Biochemist: The target is guanine deaminase, with this sequence: MIVLGGEIIGEGWNRVIATRDPTAHGEMVAVRDACRRIGNNGLQGCVLYTSGQPCPMCLGAIYWARIERVFYGFGTRDAAGIGFDDHFIYEQLARPAEQRAIPEIPLLRAEALEILEAFAADPGRVRY

The starting minibinder is: RFFELFRKSFKEFLKKGEVKNFSEEQIERLYKVFFYDTFSDYYDEDELAEMAEESFKKLIKELQ

The predicted pose of the binder on its target:
């Protein structure tokens, strides 16, 4: 549940099984709902209220949205046990990229850097 | 049993969160969103809505 100035501006809950979407965590659904409602890609000054501690994916989305503060409740995902992987993912992100379980293989680095440099030089570029 | 533990945990959340100025309607919505987020993998939407309503009524009773 996302709140701005005491008003509920977005809400959502776990839709992973219902929508067959492994990213449809309650936090993800709420962030998308709030951005859609306000017509913006940022949630500056908003507070997120969520039932459980955010997984790494949801935490990343919270940072991208510029959410000011997060209140999380009881650790229902912790009670669901090891099979729900939040701890594993946090461990993987803490490792150097070359030591992660999923290989991350660079290709076409020189070509990609040319594009990035051209984008950086464009005075009309879209900013995130 | 799970619902009783859920209500207990939510009552502790109410003491610690920035929810003092929430209306009763906003508290009900927060509770139901947390309920759905917790239990949506285990029940269908119609069952969840009925269970959430019943569980919220018990919460209000327990807060009195």
């Amino acid at each position: 549940m996302i709140v701005l100035g005491g008003e509920i501006i977005g809400e959502g809950w776990n839709r992973v099984i219902a929508t067959r979407d492994p990213t449809a965590h309650g936090e993800m659904v709420a962030v998308r709902d709030a951005c859609r409602r306000i017509g913006n890609n940022g949630l500056q000054g908003c507070v997120l209220y969520t039932s459980g501690q955010p997984c790494p994916m949801c935490l990343g989305a919270i940072y991208w949205a510029r959410i000011e503060r997060v209140f999380y409740g009881f650790g229902t995902r912790d009670a669901a046990g090891i099979g729900f992987d939040d701890h594993f993912i946090y461990e993987q992100l803490a490792r150097p990229a070359e030591q992660r379980a999923i290989p991350e293989i660079p290709l076409l680095r020189a070509e990609a850097l040319e594009i990035l440099e051209a984008f950086a030089a464009d005075p009309g570029r879209v900013r995130y | 049993r799970f619902f009783e533990l859920f209500r207990k945990s939510f009552k502790e959340f109410l003491k610690k969160g920035e929810v003092k100025n929430f209306s009763e309607e906003q508290i009900e919505r927060l509770y139901k969103v947390f309920f759905y987020d917790t239990f949506s993998d285990y029940y269908d939407e119609d069952e969840l809505a009925e269970m959430a309503e019943e569980s919220f009524k018990k919460l209000i009773k327990e807060l009195q």

Structural biologist: However plausible they look, all the structures and binding effects here are computed, not measured.

Biochemist: What do the binder replacements Lys16Leu and Val33Phe do in the first round?

Structural biologist: They are predicted to diminish binding. Lys16, in helix 1, only grazes target Phe71, while Val33, in helix 2, rests against target Glu11. A large ring may suit that charged neighbour poorly, but the variant has no reliable placement to check.

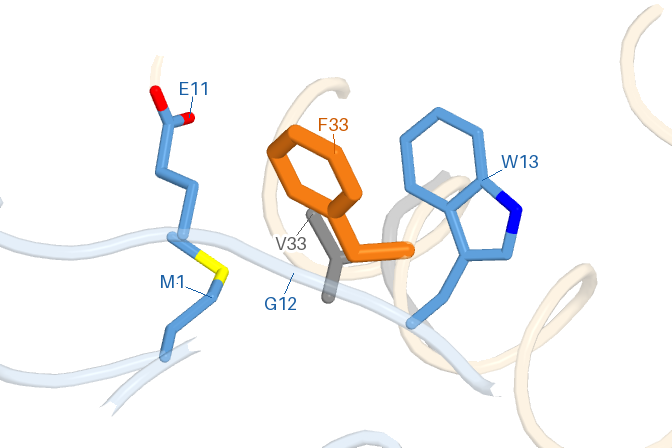
Val33Phe near target Glu11 and Trp13, with the old side chain gray, the new one orange and target residues blue. In every panel, a dashed line is a polar contact in that particular model; some don't hold up in repeat predictions, and the text doesn't count them.

Biochemist: What about Phe13Asp, Gln26Ile and Tyr36Trp?

Structural biologist: Together they are predicted to be harmful, with no dependable bound model. Originally, Gln26 hydrogen-bonds to the backbone of target Gly6, Tyr36 meets target Trp13, and Phe13 nestles among target Tyr49, Phe71, Tyr72 and Gly73. Putting a charge in that aromatic patch is the likeliest problem.

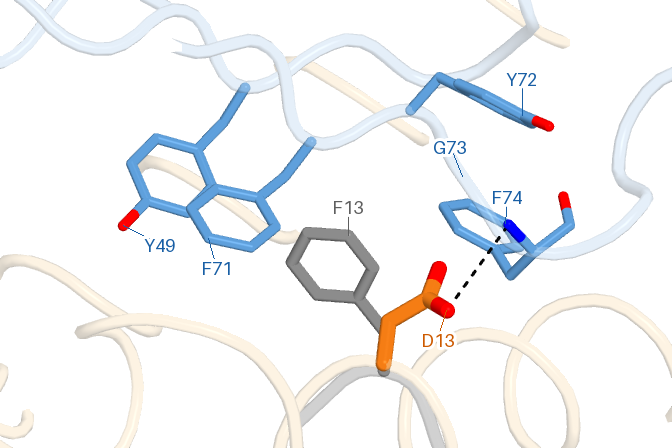
Phe13Asp beside target Tyr49, Phe71 and Tyr72.

Biochemist: And Arg29Glu with Glu45Pro?

Structural biologist: These are predicted to be harmless but bring no gain, so the starting design remains the current lead. Arg29's salt bridge to target Glu11 becomes a like-charge encounter, and helix 3 loses Glu45's bridge to target Arg15. New packing against target Gly75 and Thr76 may compensate.

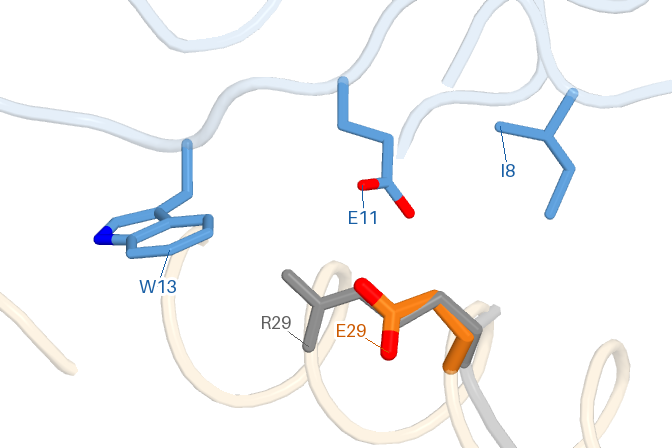
Arg29Glu with target Ile8, Glu11 and Trp13.

Biochemist: How do Glu18Gln and Gln26Ile fare?

Structural biologist: Predicted binding is about unchanged, and neither is kept. Loop residue 18 loses its salt bridge to target Arg69 and its backbone hydrogen bond to target Tyr49, while residue 26 loses its bond to target Gly6. They still touch target Phe71 and Ile8, respectively, so those polar links may be dispensable.

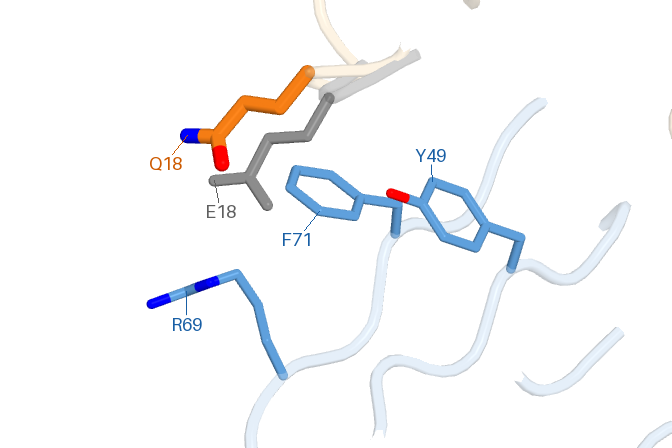
Glu18Gln near target Tyr49, Arg69 and Phe71.

Biochemist: What happens with Lys16Arg and Asp37Leu?

Structural biologist: The pair is predicted to diminish binding, and the binder's position becomes uncertain. Asp37, in helix 2, hydrogen-bonds to target Ser51 and the backbone of target Asn14. A leucine side chain can do neither, which probably matters more than the change at peripheral Lys16.

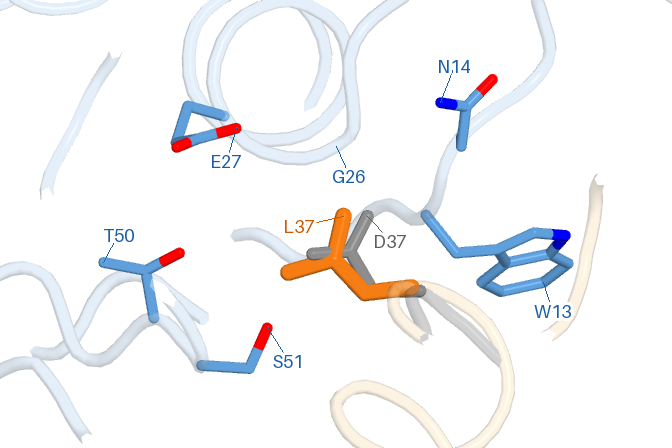
Asp37Leu among target Trp13, Asn14, Glu27 and Ser51.

Biochemist: What about Val33Asn and Ser40Pro?

Structural biologist: They are predicted to boost binding, and both enter the current lead. Where valine merely touches target Glu11, Asn33 hydrogen-bonds to it and to the backbone of target Gly12, and also meets target Trp13. In the following loop, Pro40 gives up serine's bond to the target Asn14 backbone. Matching an amide to polar partners plausibly explains the gain, though neither replacement is tested alone.

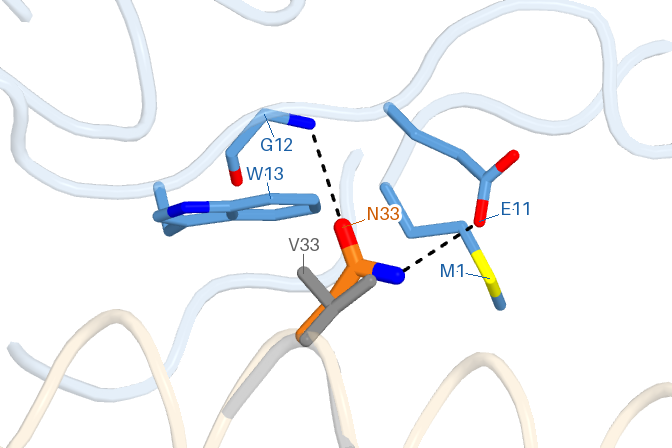
Val33Asn beside target Glu11, Gly12 and Trp13.

Biochemist: On that background, what do Phe10His and Leu30Glu do?

Structural biologist: They are predicted to be very harmful, leaving no trustworthy complex. Phe10 has no stable target contact here, but Leu30, in helix 2, lies against target Met1 and Tyr49. Burying a carboxylate on that hydrophobic surface is probably costly.

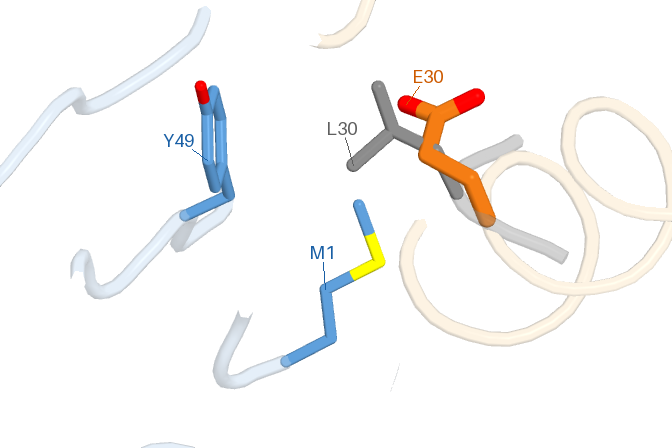
Leu30Glu with target Met1 and Tyr49.

Biochemist: And Phe10Arg with Phe13Trp?

Structural biologist: This round is predicted to diminish binding. Arg10 gains a hydrogen bond to the target Ser51 backbone, but Trp13 keeps only target Tyr49 and Phe71, losing Tyr72 and Gly73. Binder Ser9 also leaves target Phe74, suggesting that helix 1 sits less snugly.

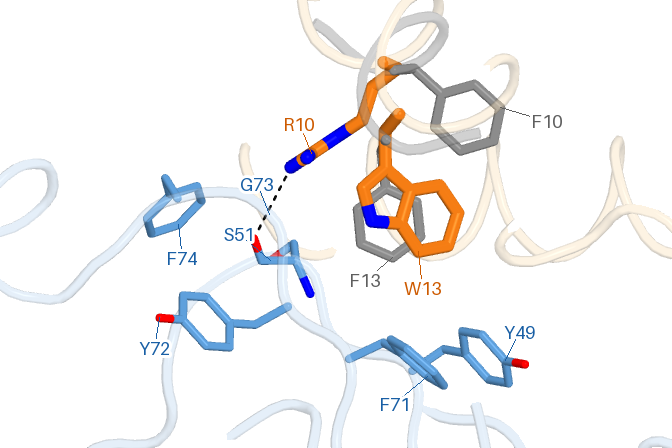
Phe13Trp and Phe10Arg near target Tyr49, Ser51, Phe71 and Phe74.

Biochemist: How about Phe22Tyr and Glu45Gln?

Structural biologist: The combination is predicted to be harmful. Loop residue 22 gains a hydrogen bond to target Tyr49 and shifts from target Met1 to Val3, while neutral Gln45 loses the salt bridge to target Arg15. That bridge also disappears in the harmless Glu45Pro round, so the cost of burying the new hydroxyl may contribute.

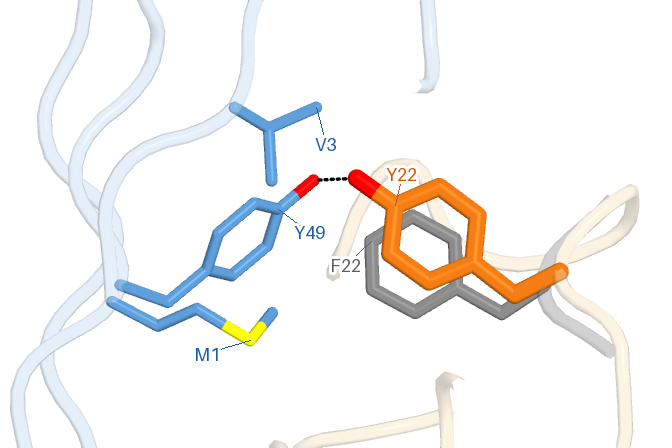
Phe22Tyr beside target Met1, Val3 and Tyr49.

Biochemist: What comes of Gly17Ala and Phe34Leu?

Structural biologist: They are predicted to be helpful, and both are carried forward. Gly17 hardly reaches target Phe71, whereas alanine contacts both that ring and target Tyr49, perhaps filling a small gap beside the loop. In helix 2, Leu34 keeps target Thr50 and trades target Tyr49 and Ser51 for Phe74. Either replacement could be responsible.

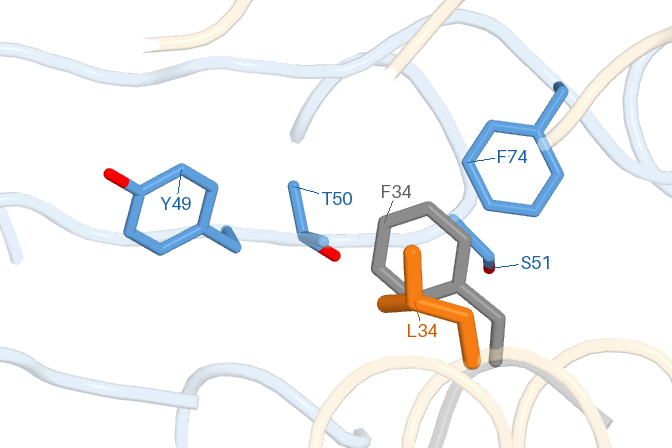
Phe34Leu among target Tyr49, Thr50, Ser51 and Phe74.

Biochemist: What about Phe10Val, Glu18Trp and Phe22Ile?

Structural biologist: These are predicted to diminish binding sharply. Trp18 finds hydrophobic partners in target Met1, Val3, Ile8 and Tyr49, but forfeits the bridge to target Arg69. Val10 loses phenylalanine's contact with target Phe74, and Ile22 lets go of target Met1, Val3 and Tyr49. Tryptophan seems to take over Phe22's patch without making up the losses.

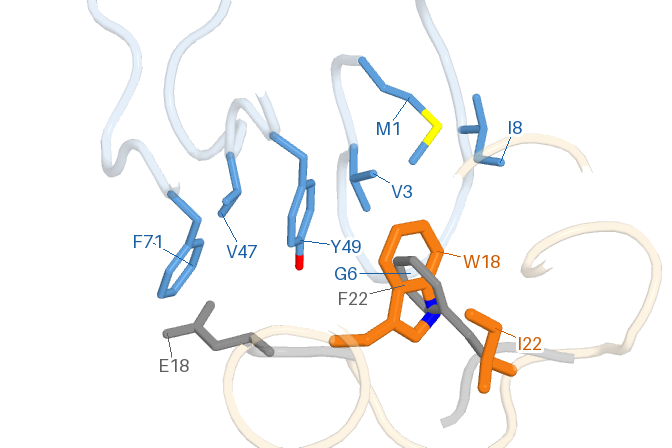
Glu18Trp and Phe22Ile near target Met1, Val3, Ile8 and Tyr49.

Biochemist: And Arg29Gln, Asp37Glu and Asp41Lys?

Structural biologist: The set is predicted to be very harmful, with no convincing bound arrangement. In the current lead, Arg29 pairs with target Glu11, Asp37 pairs with target Arg77, and Asp41 hydrogen-bonds to the target backbone from Val16 to Ala18. Removing a charge, lengthening an acid and reversing another charge could disturb all three sites.

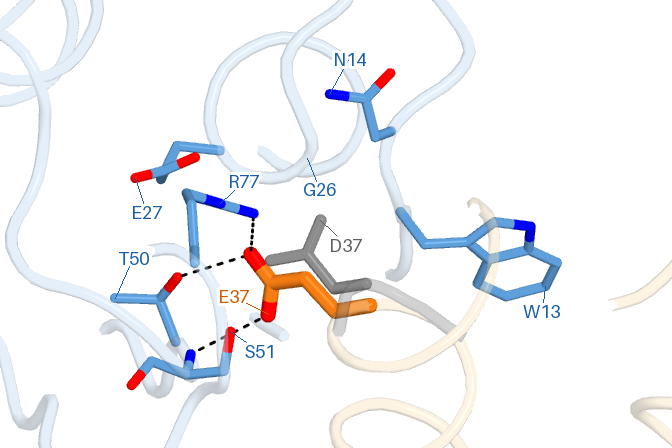
Asp37Glu with target Asn14, Glu27, Ser51 and Arg77.

Biochemist: How do Ala17Met, Leu30Trp and Asp37Thr fare?

Structural biologist: They are predicted to diminish binding greatly, and the new contacts cannot be assigned. Ala17 and Leu30 both adjoin target Tyr49, so larger residues may crowd it. Threonine also lacks the charge that Asp37 offers target Arg77.

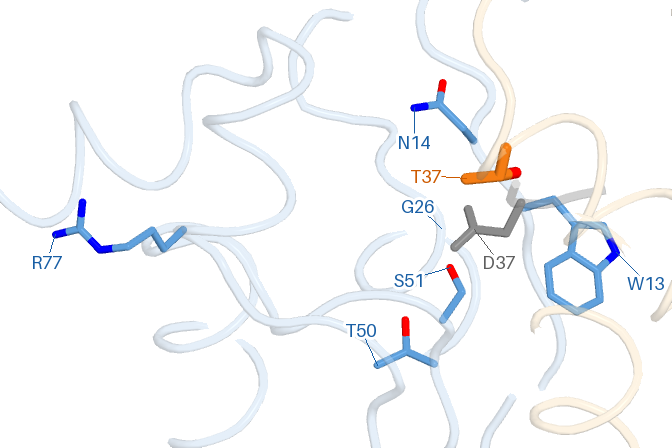
Asp37Thr beside target Trp13, Asn14, Ser51 and Arg77.

Biochemist: What do Phe6Leu, Ala17Leu and Leu30Tyr do?

Structural biologist: They too are predicted to be very harmful. Phe6Leu removes a helix 1 ring from target Phe74, while the others add bulk near target Tyr49. Staying largely hydrophobic seems insufficient when the shapes change, though no reliable model confirms a clash.

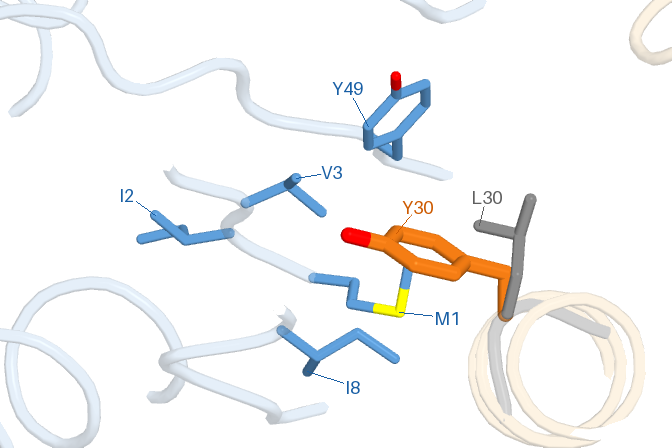
Leu30Tyr, laid onto the earlier design's pose, near target Met1, Val3 and Tyr49.

Biochemist: What about Glu18Ala, Asn33Asp and Leu34Phe?

Structural biologist: This round is predicted to diminish binding. Ala18 keeps the backbone bond to target Tyr49 but loses target Arg69. Phe34 regains target Tyr49 as binder Ala17 loses it. Asp33 drops asparagine's hydrogen bonds and puts a negative charge beside target Glu11, a plausible cause that is not isolated here.

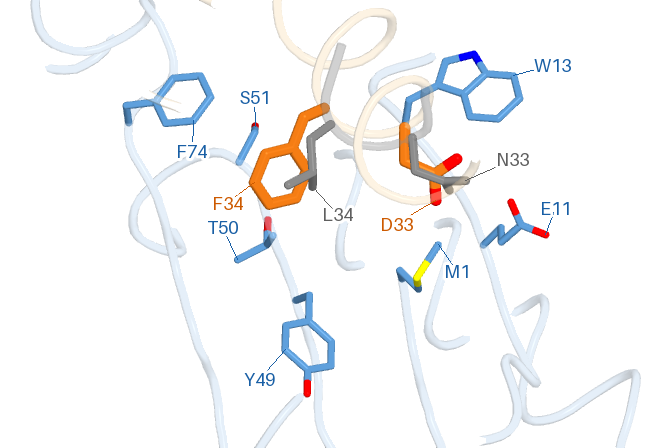
Asn33Asp and Leu34Phe with target Glu11, Tyr49, Thr50 and Phe74.

Biochemist: And Lys16Arg, Gln26Met and Lys32His?

Structural biologist: They are predicted to boost binding, and all join the current lead. Met26, in helix 2, exchanges glutamine's hydrogen bond for broader packing across target Val3, Gly6, Glu7 and Ile8. Arg16 still only brushes target Phe71, and residue 32 has no persistent contact before or after, so the flexible, nonpolar methionine is the likeliest contributor.

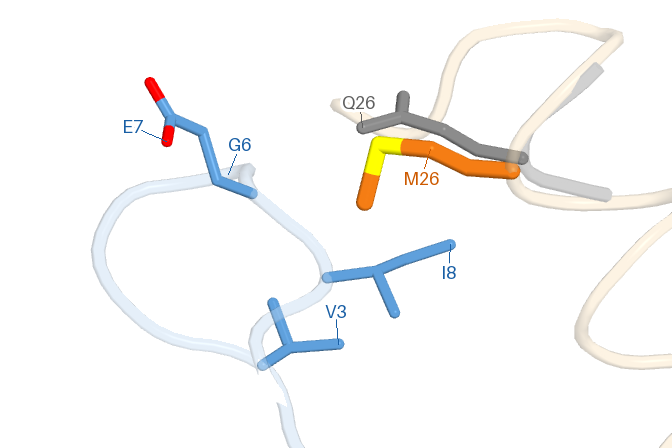
Gln26Met beside target Val3, Gly6, Glu7 and Ile8.

Biochemist: What happens with Phe13Tyr, Ala17Phe and Arg29Leu?

Structural biologist: Together they are predicted to diminish binding severely, leaving the placement unresolved. Phe13 and Ala17 share target Tyr49 and Phe71, where an extra hydroxyl and another ring may not fit. Leu29 also cannot keep arginine's salt bridge to target Glu11.

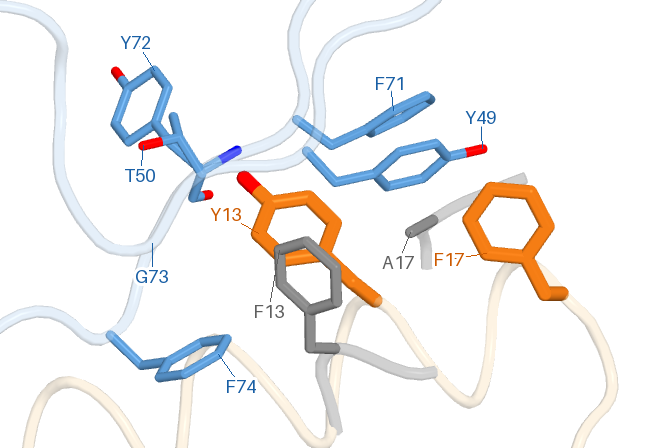
Phe13Tyr and Ala17Phe, laid onto the earlier design's pose, near target Tyr49, Phe71 and Phe74.

Biochemist: How about Arg1Gly, Leu5Asp and Tyr36Met?

Structural biologist: These are predicted to be helpful and are kept. Met36 lies against target Trp13, as tyrosine does, and binder His32 now joins it. Binder Arg29 is also no longer close to the like charge of target Arg37. Positions 1 and 5 have no lasting target contact either way, so contacts cannot explain any part they play.

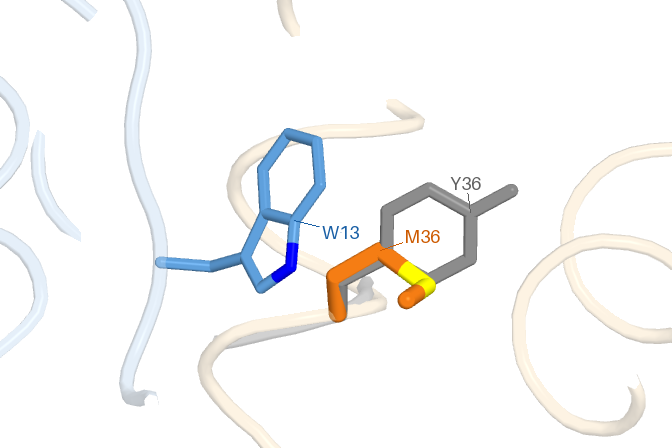
Tyr36Met beside target Trp13.

Biochemist: Which design comes out best overall?

Structural biologist: That one, whose replacements together are predicted to boost binding greatly over the start. It carries Arg1Gly, Leu5Asp, Lys16Arg, Gly17Ala, Gln26Met, Lys32His, Val33Asn, Phe34Leu, Tyr36Met and Ser40Pro.

Its sequence is: GFFEDFRKSFKEFLKRAEVKNFSEEMIERLYHNLFMDTFPDYYDEDELAEMAEESFKKLIKELQ

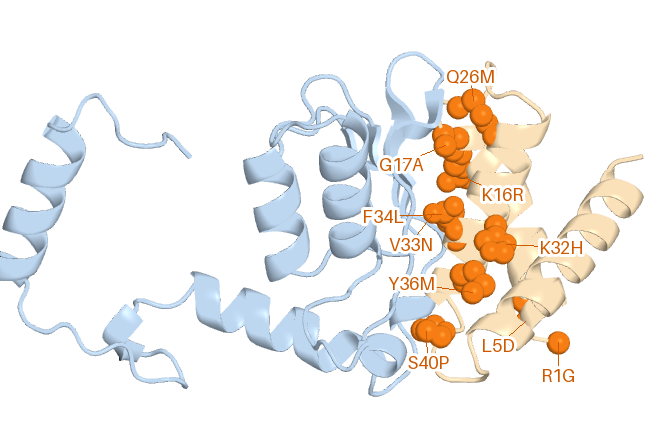
The whole final complex, with the target pale blue, the binder pale orange and side chains that differ from the start as orange spheres.

Biochemist: So what does this target want from a binder?

Structural biologist: The predictions favor closely fitted hydrophobic side chains. Binder Phe6, Phe10, Phe13, a small Ala17 and Leu34 cover the target's aromatic patch of Tyr49, Phe71 and Phe74. Binder Phe22, Met26 and Leu30 extend that cover over target Met1, Val3 and Ile8, and Met36 meets target Trp13. Alongside, they favor precise polar partners: a neutral Asn33 for target Glu11 and Gly12, and a short, acidic Asp37 for target Asn14, Ser51 and Arg77. The salt bridges from binder positions 18, 29 and 45 seem more negotiable.

Because the replacements come in groups, each preference is an inference. Still, the predictions argue against acids at binder positions 13, 30 and 33, extra bulk at 13, 17 and 30, and replacing Phe22 or Asp37, even with a close chemical relative.